# Nanobody substitutions at a helix and strand surface of the PhiH1 repressor

An aspartate on a β-strand, flanked by nonpolar side chains, marked the site studied on the PhiH1 repressor from Halobacteria. The binder was a nanobody (VHH). All structures and binding effects were computed rather than measured, and may be mistaken.

Target sequence: MSRADDRILEHLSERGPDTPKEMADSGCVRFSRQHINQRCKKLVTYGLLVHLENGVYDITRDGKQYLDGELDARDLEAK

Starting nanobody: QVQLQESGGGLVQAGGSLRLSCAASGNSDLLYIMGWYRQAPGKEREFVAAINWGGFAYYADSVKGRFTISRDNAKNTVYLQMNSLKPEDTAVYYCASALRPYWGQGTQVTVSS

This is the structural model for those sequences.
């Protein structure tokens, strides 16, 4: 897990589905567009995000549980 | 683990409206993000709309402003209200779970000019 991951998950949880471009451009997730994009793809492999269409991501129930401290990141990476 | 049953398709004139329903049952974790996809003859299945448990909706550009996705958690049902229908909306419409695509049988929508 990267420092950007929590910011991405928080943004999607509070604001709804979004793109890496919009997350970066809004100033809500203070990382580069490329870094946010890379992390979104990784978070999909962990099951914390889902890719909907055209670079749009949304948070899953596992992603919400991660933010609430109910899911251990080490267990996700072992997959 | 998930059963999905679409209904509400049919034949309609261009400019008309239809409301699709998707009755869902099974593992509630897999029903967290639900969506609609469609497939026209000779084309690949394409995304139409999705809605998450919190009520946030996302739409394909081709249907924005014309289609509205909603859900009724008490009935475990997802709806697609389709307005201002065009012949290019003709397809089989599938309800699906966005996390792991379990598909219904599909419902035919035919829009005549």
């Amino acid at each position: 897990m990267s420092r950007a991951d929590d910011r991405i998950l928080e943004h999607l949880s509070e604001r709804g589905p979004d793109t890496p471009k919009e997350m970066a451009d809004s100033g809500c997730v203070r990382f580069s567009r490329q870094h946010i994009n890379q992390r979104c793809k990784k978070l999909v492999t962990y099951g914390l995000l889902v890719h909907l269409e055209n670079g749009v991501y949304d948070i899953t129930r596992d992603g919400k549980q991660y933010l609430d401290g109910e899911l251990d990141a080490r267990d996700l990476e072992a997959k | 683990q998930v059963q999905l049953q679409e209904s509400g398709g049919g034949l309609v004139q261009a400019g008309g409206s239809l409301r699709l329903s998707c009755a869902a049952s099974g593992n509630s974790d897999l029903l967290y993000i639900m969506g609609w996809y469609r497939q026209a003859p000779g084309k690949e299945r394409e995304f139409v709309a999705a809605i998450n448990w919190g009520g946030f909706a996302y739409y394909a550009d081709s249907v924005k402003g014309r289609f509205t996705i909603s859900r009724d958690n008490a009935k475990n049902t997802v709806y697609l209200q389709m307005n201002s229908l065009k012949p290019e909306d003709t397809a089989v419409y599938y309800c699906a779970s966005a996390l792991r695509p379990y598909w219904g049988q599909g419902t035919q929508v035919t829009v005549s000019s």

Residues were numbered sequentially along each chain, not by an antibody scheme. Each mutant was made from the best design so far and compared with it.

## 1. Asp29Ser, Tyr32Arg, Asn52Gly and Phe56Leu

In the binder's CDR1, Asp29 formed a salt bridge with target Arg61, and Tyr32 lay against target Thr60 and Arg61. In CDR2, Asn52 hydrogen-bonded to target Asp58, and Phe56 covered target Arg15, Gly16 and Pro17.

The mutant's predicted binding fell far below that of the starting design, and it was dropped. No reliable pose emerged. Losing two polar links while placing a positive charge near target Arg61 probably contributed, although the effects could not be separated.

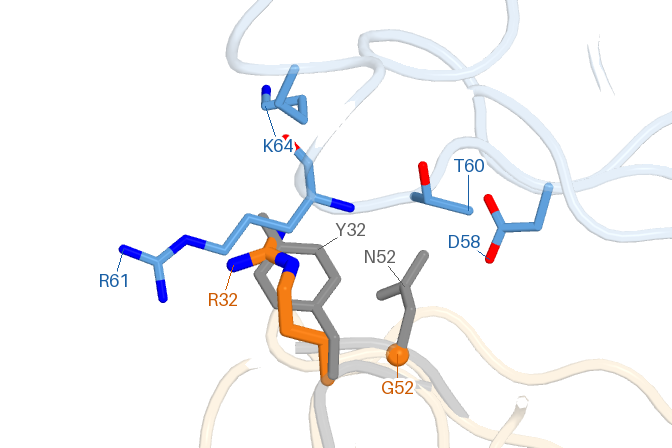
Tyr32Arg and Asn52Gly on the earlier pose near target Asp58, Thr60 and Arg61, with old side chains gray, new ones orange and target residues blue. Each close-up shows one of several predicted models, with close polar atoms joined by dashes; the text goes by what most predictions agree on, which may be fewer bonds.

## 2. Ile33Leu

Binder Ile33, in CDR1, rested on target Val50, Asp58 and Thr60.

Here the substitution sharply lowered predicted binding and was discarded. The complex could not be modelled with confidence. Leucine matches isoleucine in size and hydrophobicity but branches farther from the backbone, suggesting that shape mattered at this position.

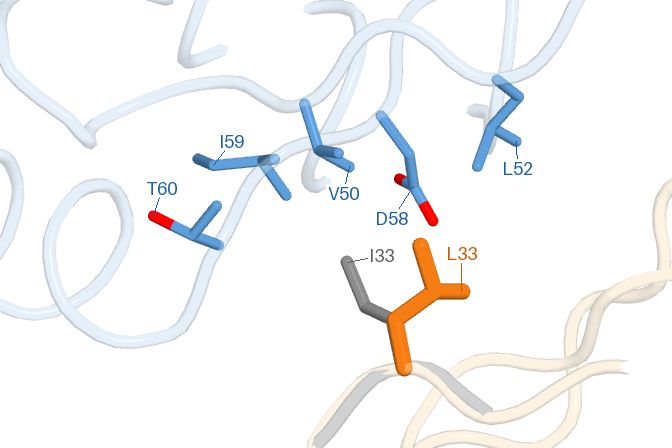
Ile33Leu on the earlier pose, beside target Val50, Asp58 and Thr60.

## 3. Phe56Lys and Tyr58Phe

Binder Phe56 lay over the target's Arg15 to Pro17 segment, while its CDR2 neighbor Tyr58 touched target Pro17, Leu52 and Val56.

Swapped into the starting design, the pair severely impaired predicted binding and was not kept. The binding mode became uncertain. Replacing a flat ring with a positive chain near target Arg15, or removing the tyrosine hydroxyl, may have been responsible.

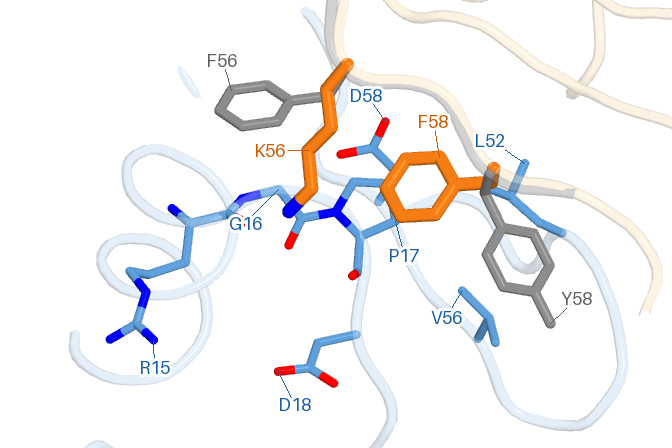
Phe56Lys and Tyr58Phe on the earlier pose, near target Arg15, Pro17, Leu52 and Val56.

## 4. Ser28Arg

Binder Ser28, in CDR1, only grazed target Arg61.

Taken on its own, Ser28Arg appeared neutral for predicted binding and was not retained. The arginine found no lasting partner, so it probably avoided the target's like charge while contributing nothing.

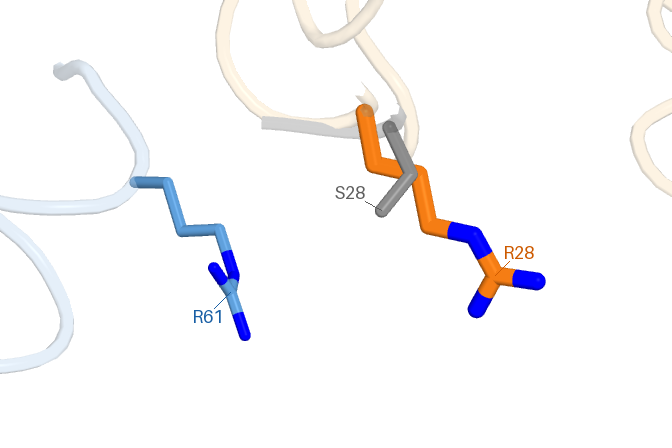
Ser28Arg and target Arg61.

## 5. Tyr32Phe and Leu99Gly

Binder Tyr32 contacted target Thr60 and Arg61, and Leu99, in CDR3, also leaned on that threonine.

The pair produced essentially unaltered predicted binding, and the starting design stayed in place. Phe32 kept both contacts and reached target Lys64, whereas Gly99 had no stable contact. Neither the hydroxyl nor the leucine seemed essential, although a gain could have masked a loss.

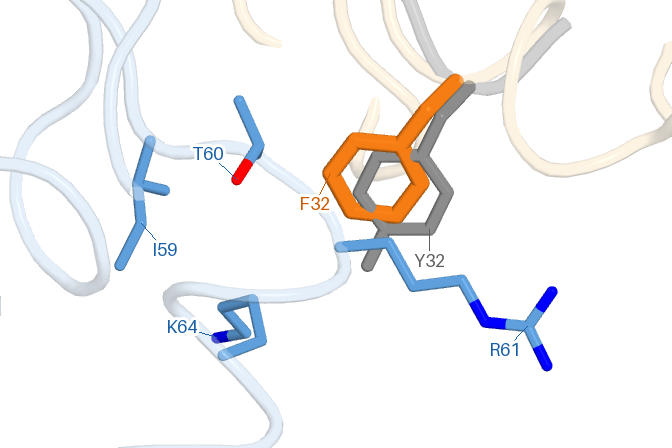
Tyr32Phe beside target Thr60, Arg61 and Lys64.

## 6. Tyr58His

Binder Tyr58 sat against target Pro17, Leu52 and Val56 without a hydrogen bond.

The mutant far outperformed the starting design in predicted binding and became the best design so far. His58 kept the contacts with target Pro17 and Val56, left Leu52, and packed against and hydrogen-bonded to Glu53. Elsewhere, binder Ser28 gained a hydrogen bond to target Arg61, and binder Phe56 lost touch with target Pro17. The smaller ring probably suited this partly nonpolar patch because it could both pack and donate a hydrogen bond to the carboxylate.

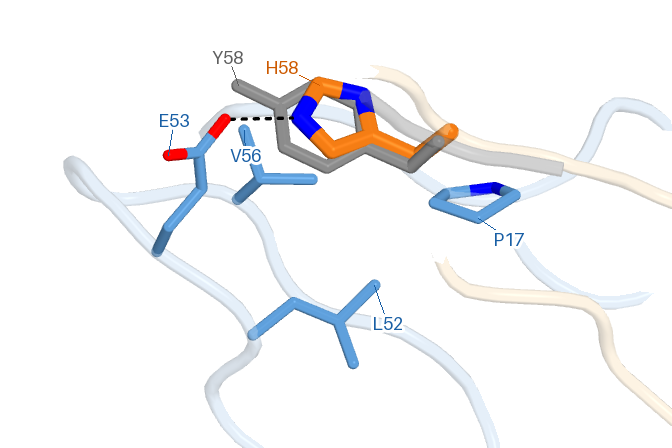
Tyr58His among target Pro17, Leu52, Glu53 and Val56.

## 7. Ser28Gln, Ile33Met, Phe56Arg and Arg100Val

Binder Ser28 hydrogen-bonded to target Arg61, and Ile33 touched target Val50 and Asp58. Binder Phe56 now covered target Glu14 to Gly16, and Arg100, in CDR3, hydrogen-bonded to the backbone of target Leu52.

Here the four substitutions greatly reduced predicted binding and were set aside. No dependable pose was found. The sensitivity seen with Ile33Leu made the methionine a suspect, but both hydrogen bonds and the ring were also at stake.

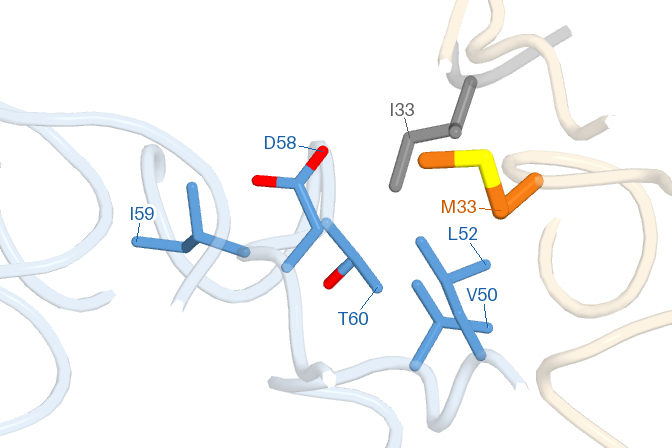
Ile33Met near target Val50, Asp58 and Thr60.

## 8. Leu31Phe, Tyr32Phe, Ile33Tyr and His58Asn

Binder Leu31, in CDR1, had no regular partner. Tyr32 met target Thr60 and Arg61, Ile33 met target Val50 and Asp58, and His58 held the hydrogen bond to target Glu53.

Introduced into the best design so far, the set badly impaired predicted binding and was rejected. The nanobody could not be placed reliably. Phe32 had been tolerated earlier, so crowding by Tyr33 or loss of the histidine ring seemed likelier causes.

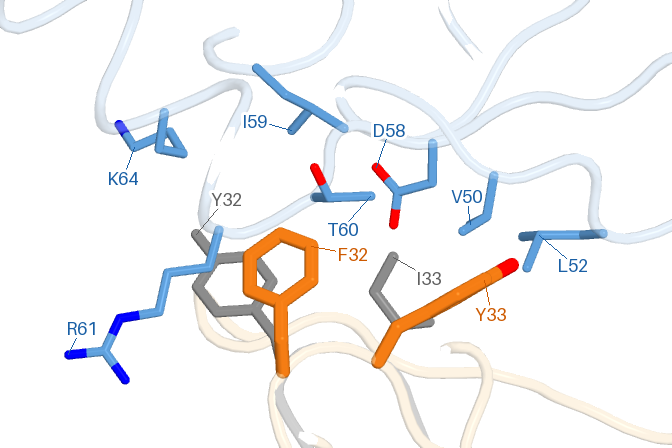
Ile33Tyr and Tyr32Phe on the earlier pose, near target Val50, Asp58, Thr60 and Arg61.

## 9. Tyr32Gln and Phe56Tyr

Binder Tyr32 packed against target Thr60 and Arg61, and binder Phe56 against target Glu14, Arg15 and Gly16.

Taken together, the substitutions appeared to disfavor predicted binding strongly and were not kept. The modelled complex was uncertain. Glutamine may have lacked the broad face needed at position 32, or the added hydroxyl at 56 may have fitted poorly.

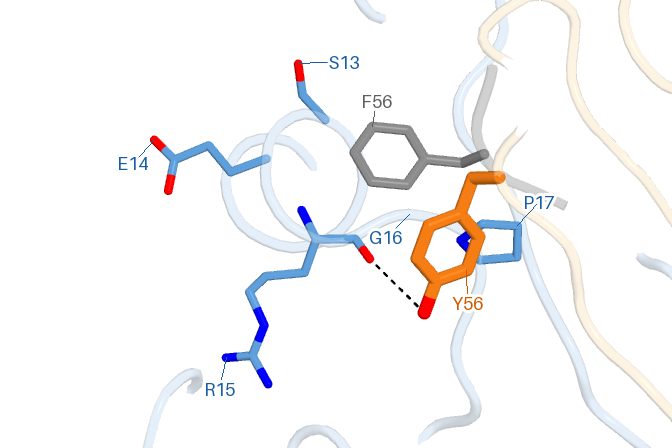
Phe56Tyr beside the target segment from Ser13 to Pro17.

## 10. Ser28Asp, Tyr32Phe, Ile33Tyr and His58Tyr

Binder Ser28 and Tyr32 both engaged target Arg61, Ile33 lay on target Val50 and Asp58, and His58 touched target Pro17, Glu53 and Val56.

This combination produced much weaker predicted binding and was discarded. No trustworthy pose resulted. It reversed the favorable Tyr58His substitution and again put a bulky ring at position 33, either of which could have outweighed any attraction between Asp28 and target Arg61.

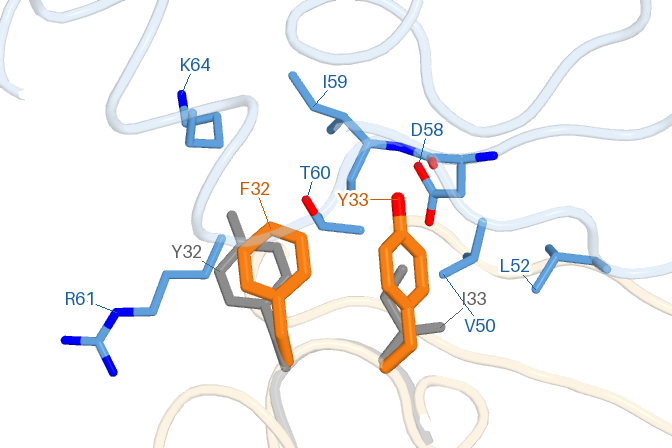
Ile33Tyr and Tyr32Phe on the earlier pose, with target Val50, Asp58, Thr60 and Lys64.

## 11. Tyr32Ile, Phe56Met, Tyr59Phe and Arg100Glu

Binder Tyr32 and Phe56 covered the target's Thr60 and Arg15 patches, respectively. Binder Tyr59, in CDR2, skimmed target Glu53, and Arg100 bonded to the backbone of target Leu52.

The mutant fell far short of the best design so far in predicted binding and was dropped. Its placement was unresolved. Two contacting rings had been removed, and Glu100 may have brought negative charge near target Glu53, but no single cause was isolated.

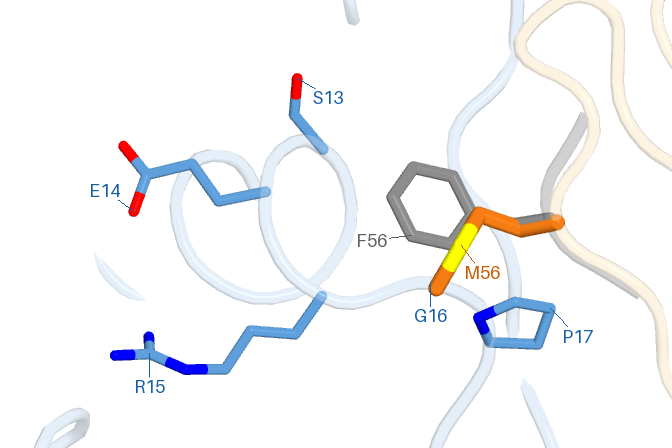
Phe56Met on the earlier pose, near target Glu14, Arg15 and Gly16.

## 12. Asn52Arg and Tyr59His

Binder Asn52 touched and hydrogen-bonded to target Asp58, while Tyr59 made only marginal contact with target Glu53.

Here the pair raised predicted binding, and the mutant became the best design so far. Arg52 formed a salt bridge with target Asp58 and hydrogen bonds to the backbone of target Leu12 and Ser13. His59 remained peripheral, and binder Leu99 gained contact with target Thr60. A long, positive side chain plausibly suited a carboxylate lying near a helix's backbone carbonyls, although Asn52Arg was never tested alone.

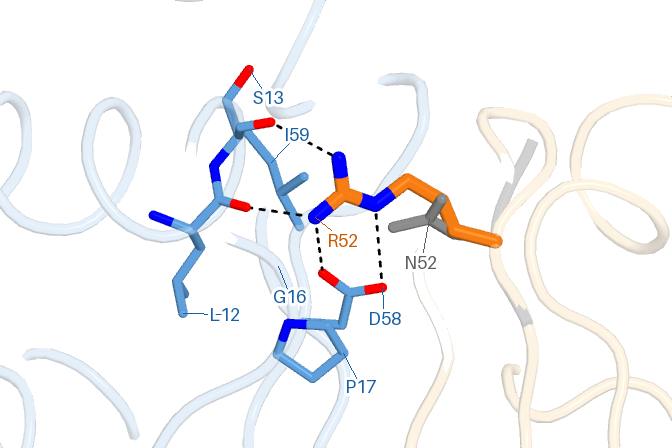
Asn52Arg with target Leu12, Ser13 and Asp58.

## 13. Ala98Ile

Binder Ala98, in CDR3, brushed target Val50 and Leu52.

Placed in the best design so far, Ala98Ile did not appreciably alter predicted binding and was not adopted. Ile98 packed against target Val50, while binder Asp29 packed on target Arg61 and no longer lay close to target Asp62. The position seemed to accommodate extra nonpolar bulk without benefiting from it.

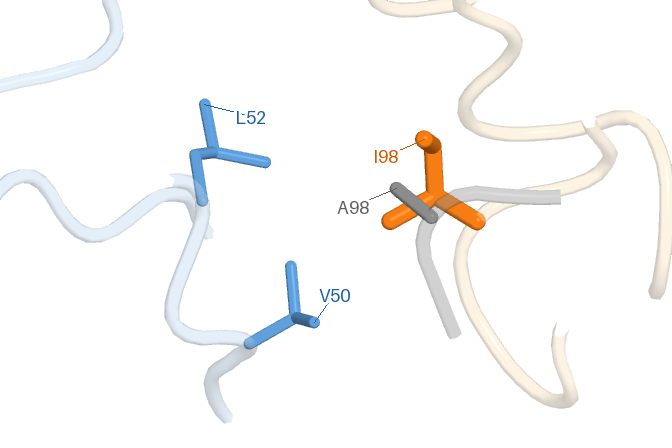
Ala98Ile beside target Val50 and Leu52.

## 14. Pro101Ser

Binder Pro101, in CDR3, made no persistent contact with the target.

Taken on its own, Pro101Ser appeared to disfavor predicted binding and was not kept. The serine also had no partner. Binder Ser28 lost its hydrogen bond to target Arg61, and Phe56 lost target Glu14, while binder Asp29 packed on target Arg61 and left the vicinity of Asp62. Any effect was probably indirect, perhaps through the shape of CDR3.

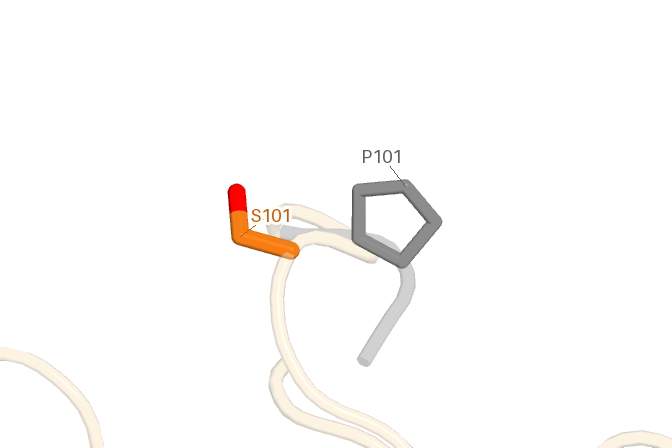
Pro101Ser, with no target residue close enough to be drawn.

## 15. Leu30Asp, Leu99Gln, Arg100Lys and Pro101Ser

Binder Leu99 rested on target Val50 and Thr60. Leu30, in CDR1, and Arg100 and Pro101 had no consistent target contacts in this design.

The four substitutions produced tighter predicted binding, giving a new best design so far. Gln99 only grazed the leucine's former partners, and the other three new residues had none. Binder Asp29, Tyr32 and Phe56 gained packing on target Arg61, Lys64 and Pro17, respectively, while binder Ser28 lost its hydrogen bond. The substituted residues' own contacts did not explain the gain. The loops may have settled differently, and the cost of Pro101Ser was evidently offset or dependent on its neighbors.

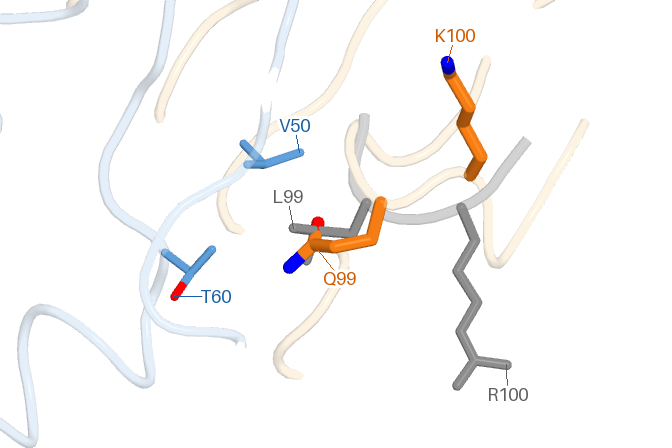
Leu99Gln and Arg100Lys near target Val50 and Thr60.

## 16. Asp29Tyr, Arg52Phe, Ala57Val and Gln99Glu

Binder Asp29 formed a salt bridge with target Arg61, and Arg52 linked target Asp58 to the Leu12 and Ser13 backbone. Binder Ala57, in CDR2, lightly touched target Pro17, as Gln99 did target Val50 and Thr60.

The mutant greatly underperformed the best design so far in predicted binding and was rejected. No credible pose remained. Removing both salt bridges was the likeliest cause, though the other substitutions could have contributed.

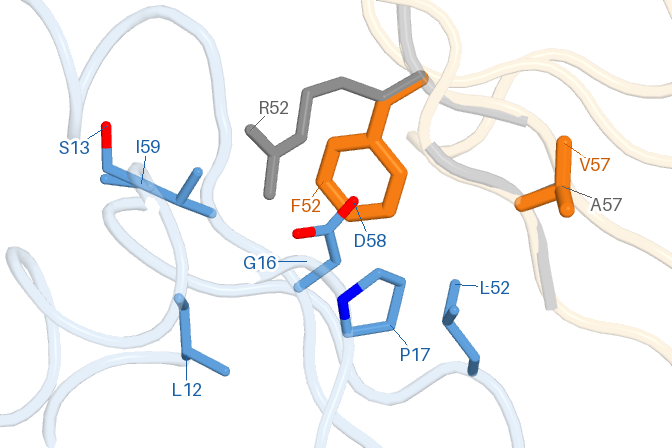
Arg52Phe and Ala57Val on the earlier pose, near target Leu12, Ser13, Pro17 and Asp58.

## The final design and what the target favored

Mutant 15 was the best overall, with a confidently modelled interface and far stronger predicted binding than the start. It carried Leu30Asp, Asn52Arg, Tyr58His, Tyr59His, Leu99Gln, Arg100Lys and Pro101Ser.

Final nanobody: QVQLQESGGGLVQAGGSLRLSCAASGNSDDLYIMGWYRQAPGKEREFVAAIRWGGFAHHADSVKGRFTISRDNAKNTVYLQMNSLKPEDTAVYYCASAQKSYWGQGTQVTVSS

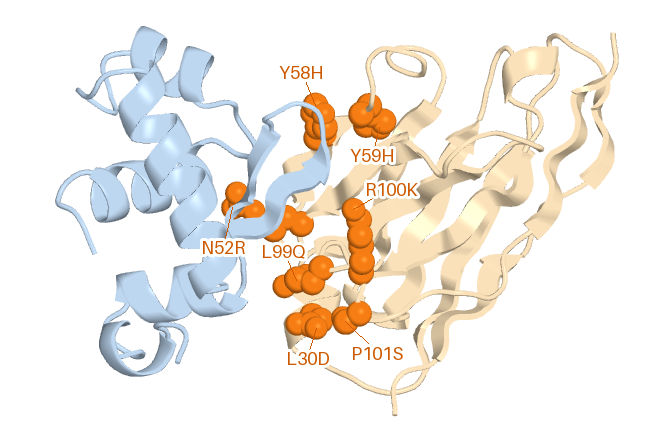
The final complex, with the target pale blue, the binder pale orange and side chains differing from the start as orange spheres.

The predictions favored two polar anchors in CDR2. Histidine at binder position 58, the only gain isolated by a single substitution, bonded to target Glu53 while packing on Pro17 and Val56. Arginine at binder position 52 paired with target Asp58 and the nearby helix backbone.

Around these, the models favored keeping binder Ile33 against target Asp58, Phe56 over target Glu14 to Pro17, and an aromatic ring at binder position 32 against target Thr60, Arg61 and Lys64. Binder Asp29 complemented target Arg61 despite lying near target Asp62. Binder Phe47 and Ala50 covered target Leu52 but were never varied.

The predictions argued against reshaping Ile33, even to leucine. Replacing Phe56, losing the ring at 32 or removing the salt bridges also accompanied large predicted losses, although always alongside other substitutions. Extra bulk at binder positions 28 and 98 offered no predicted advantage.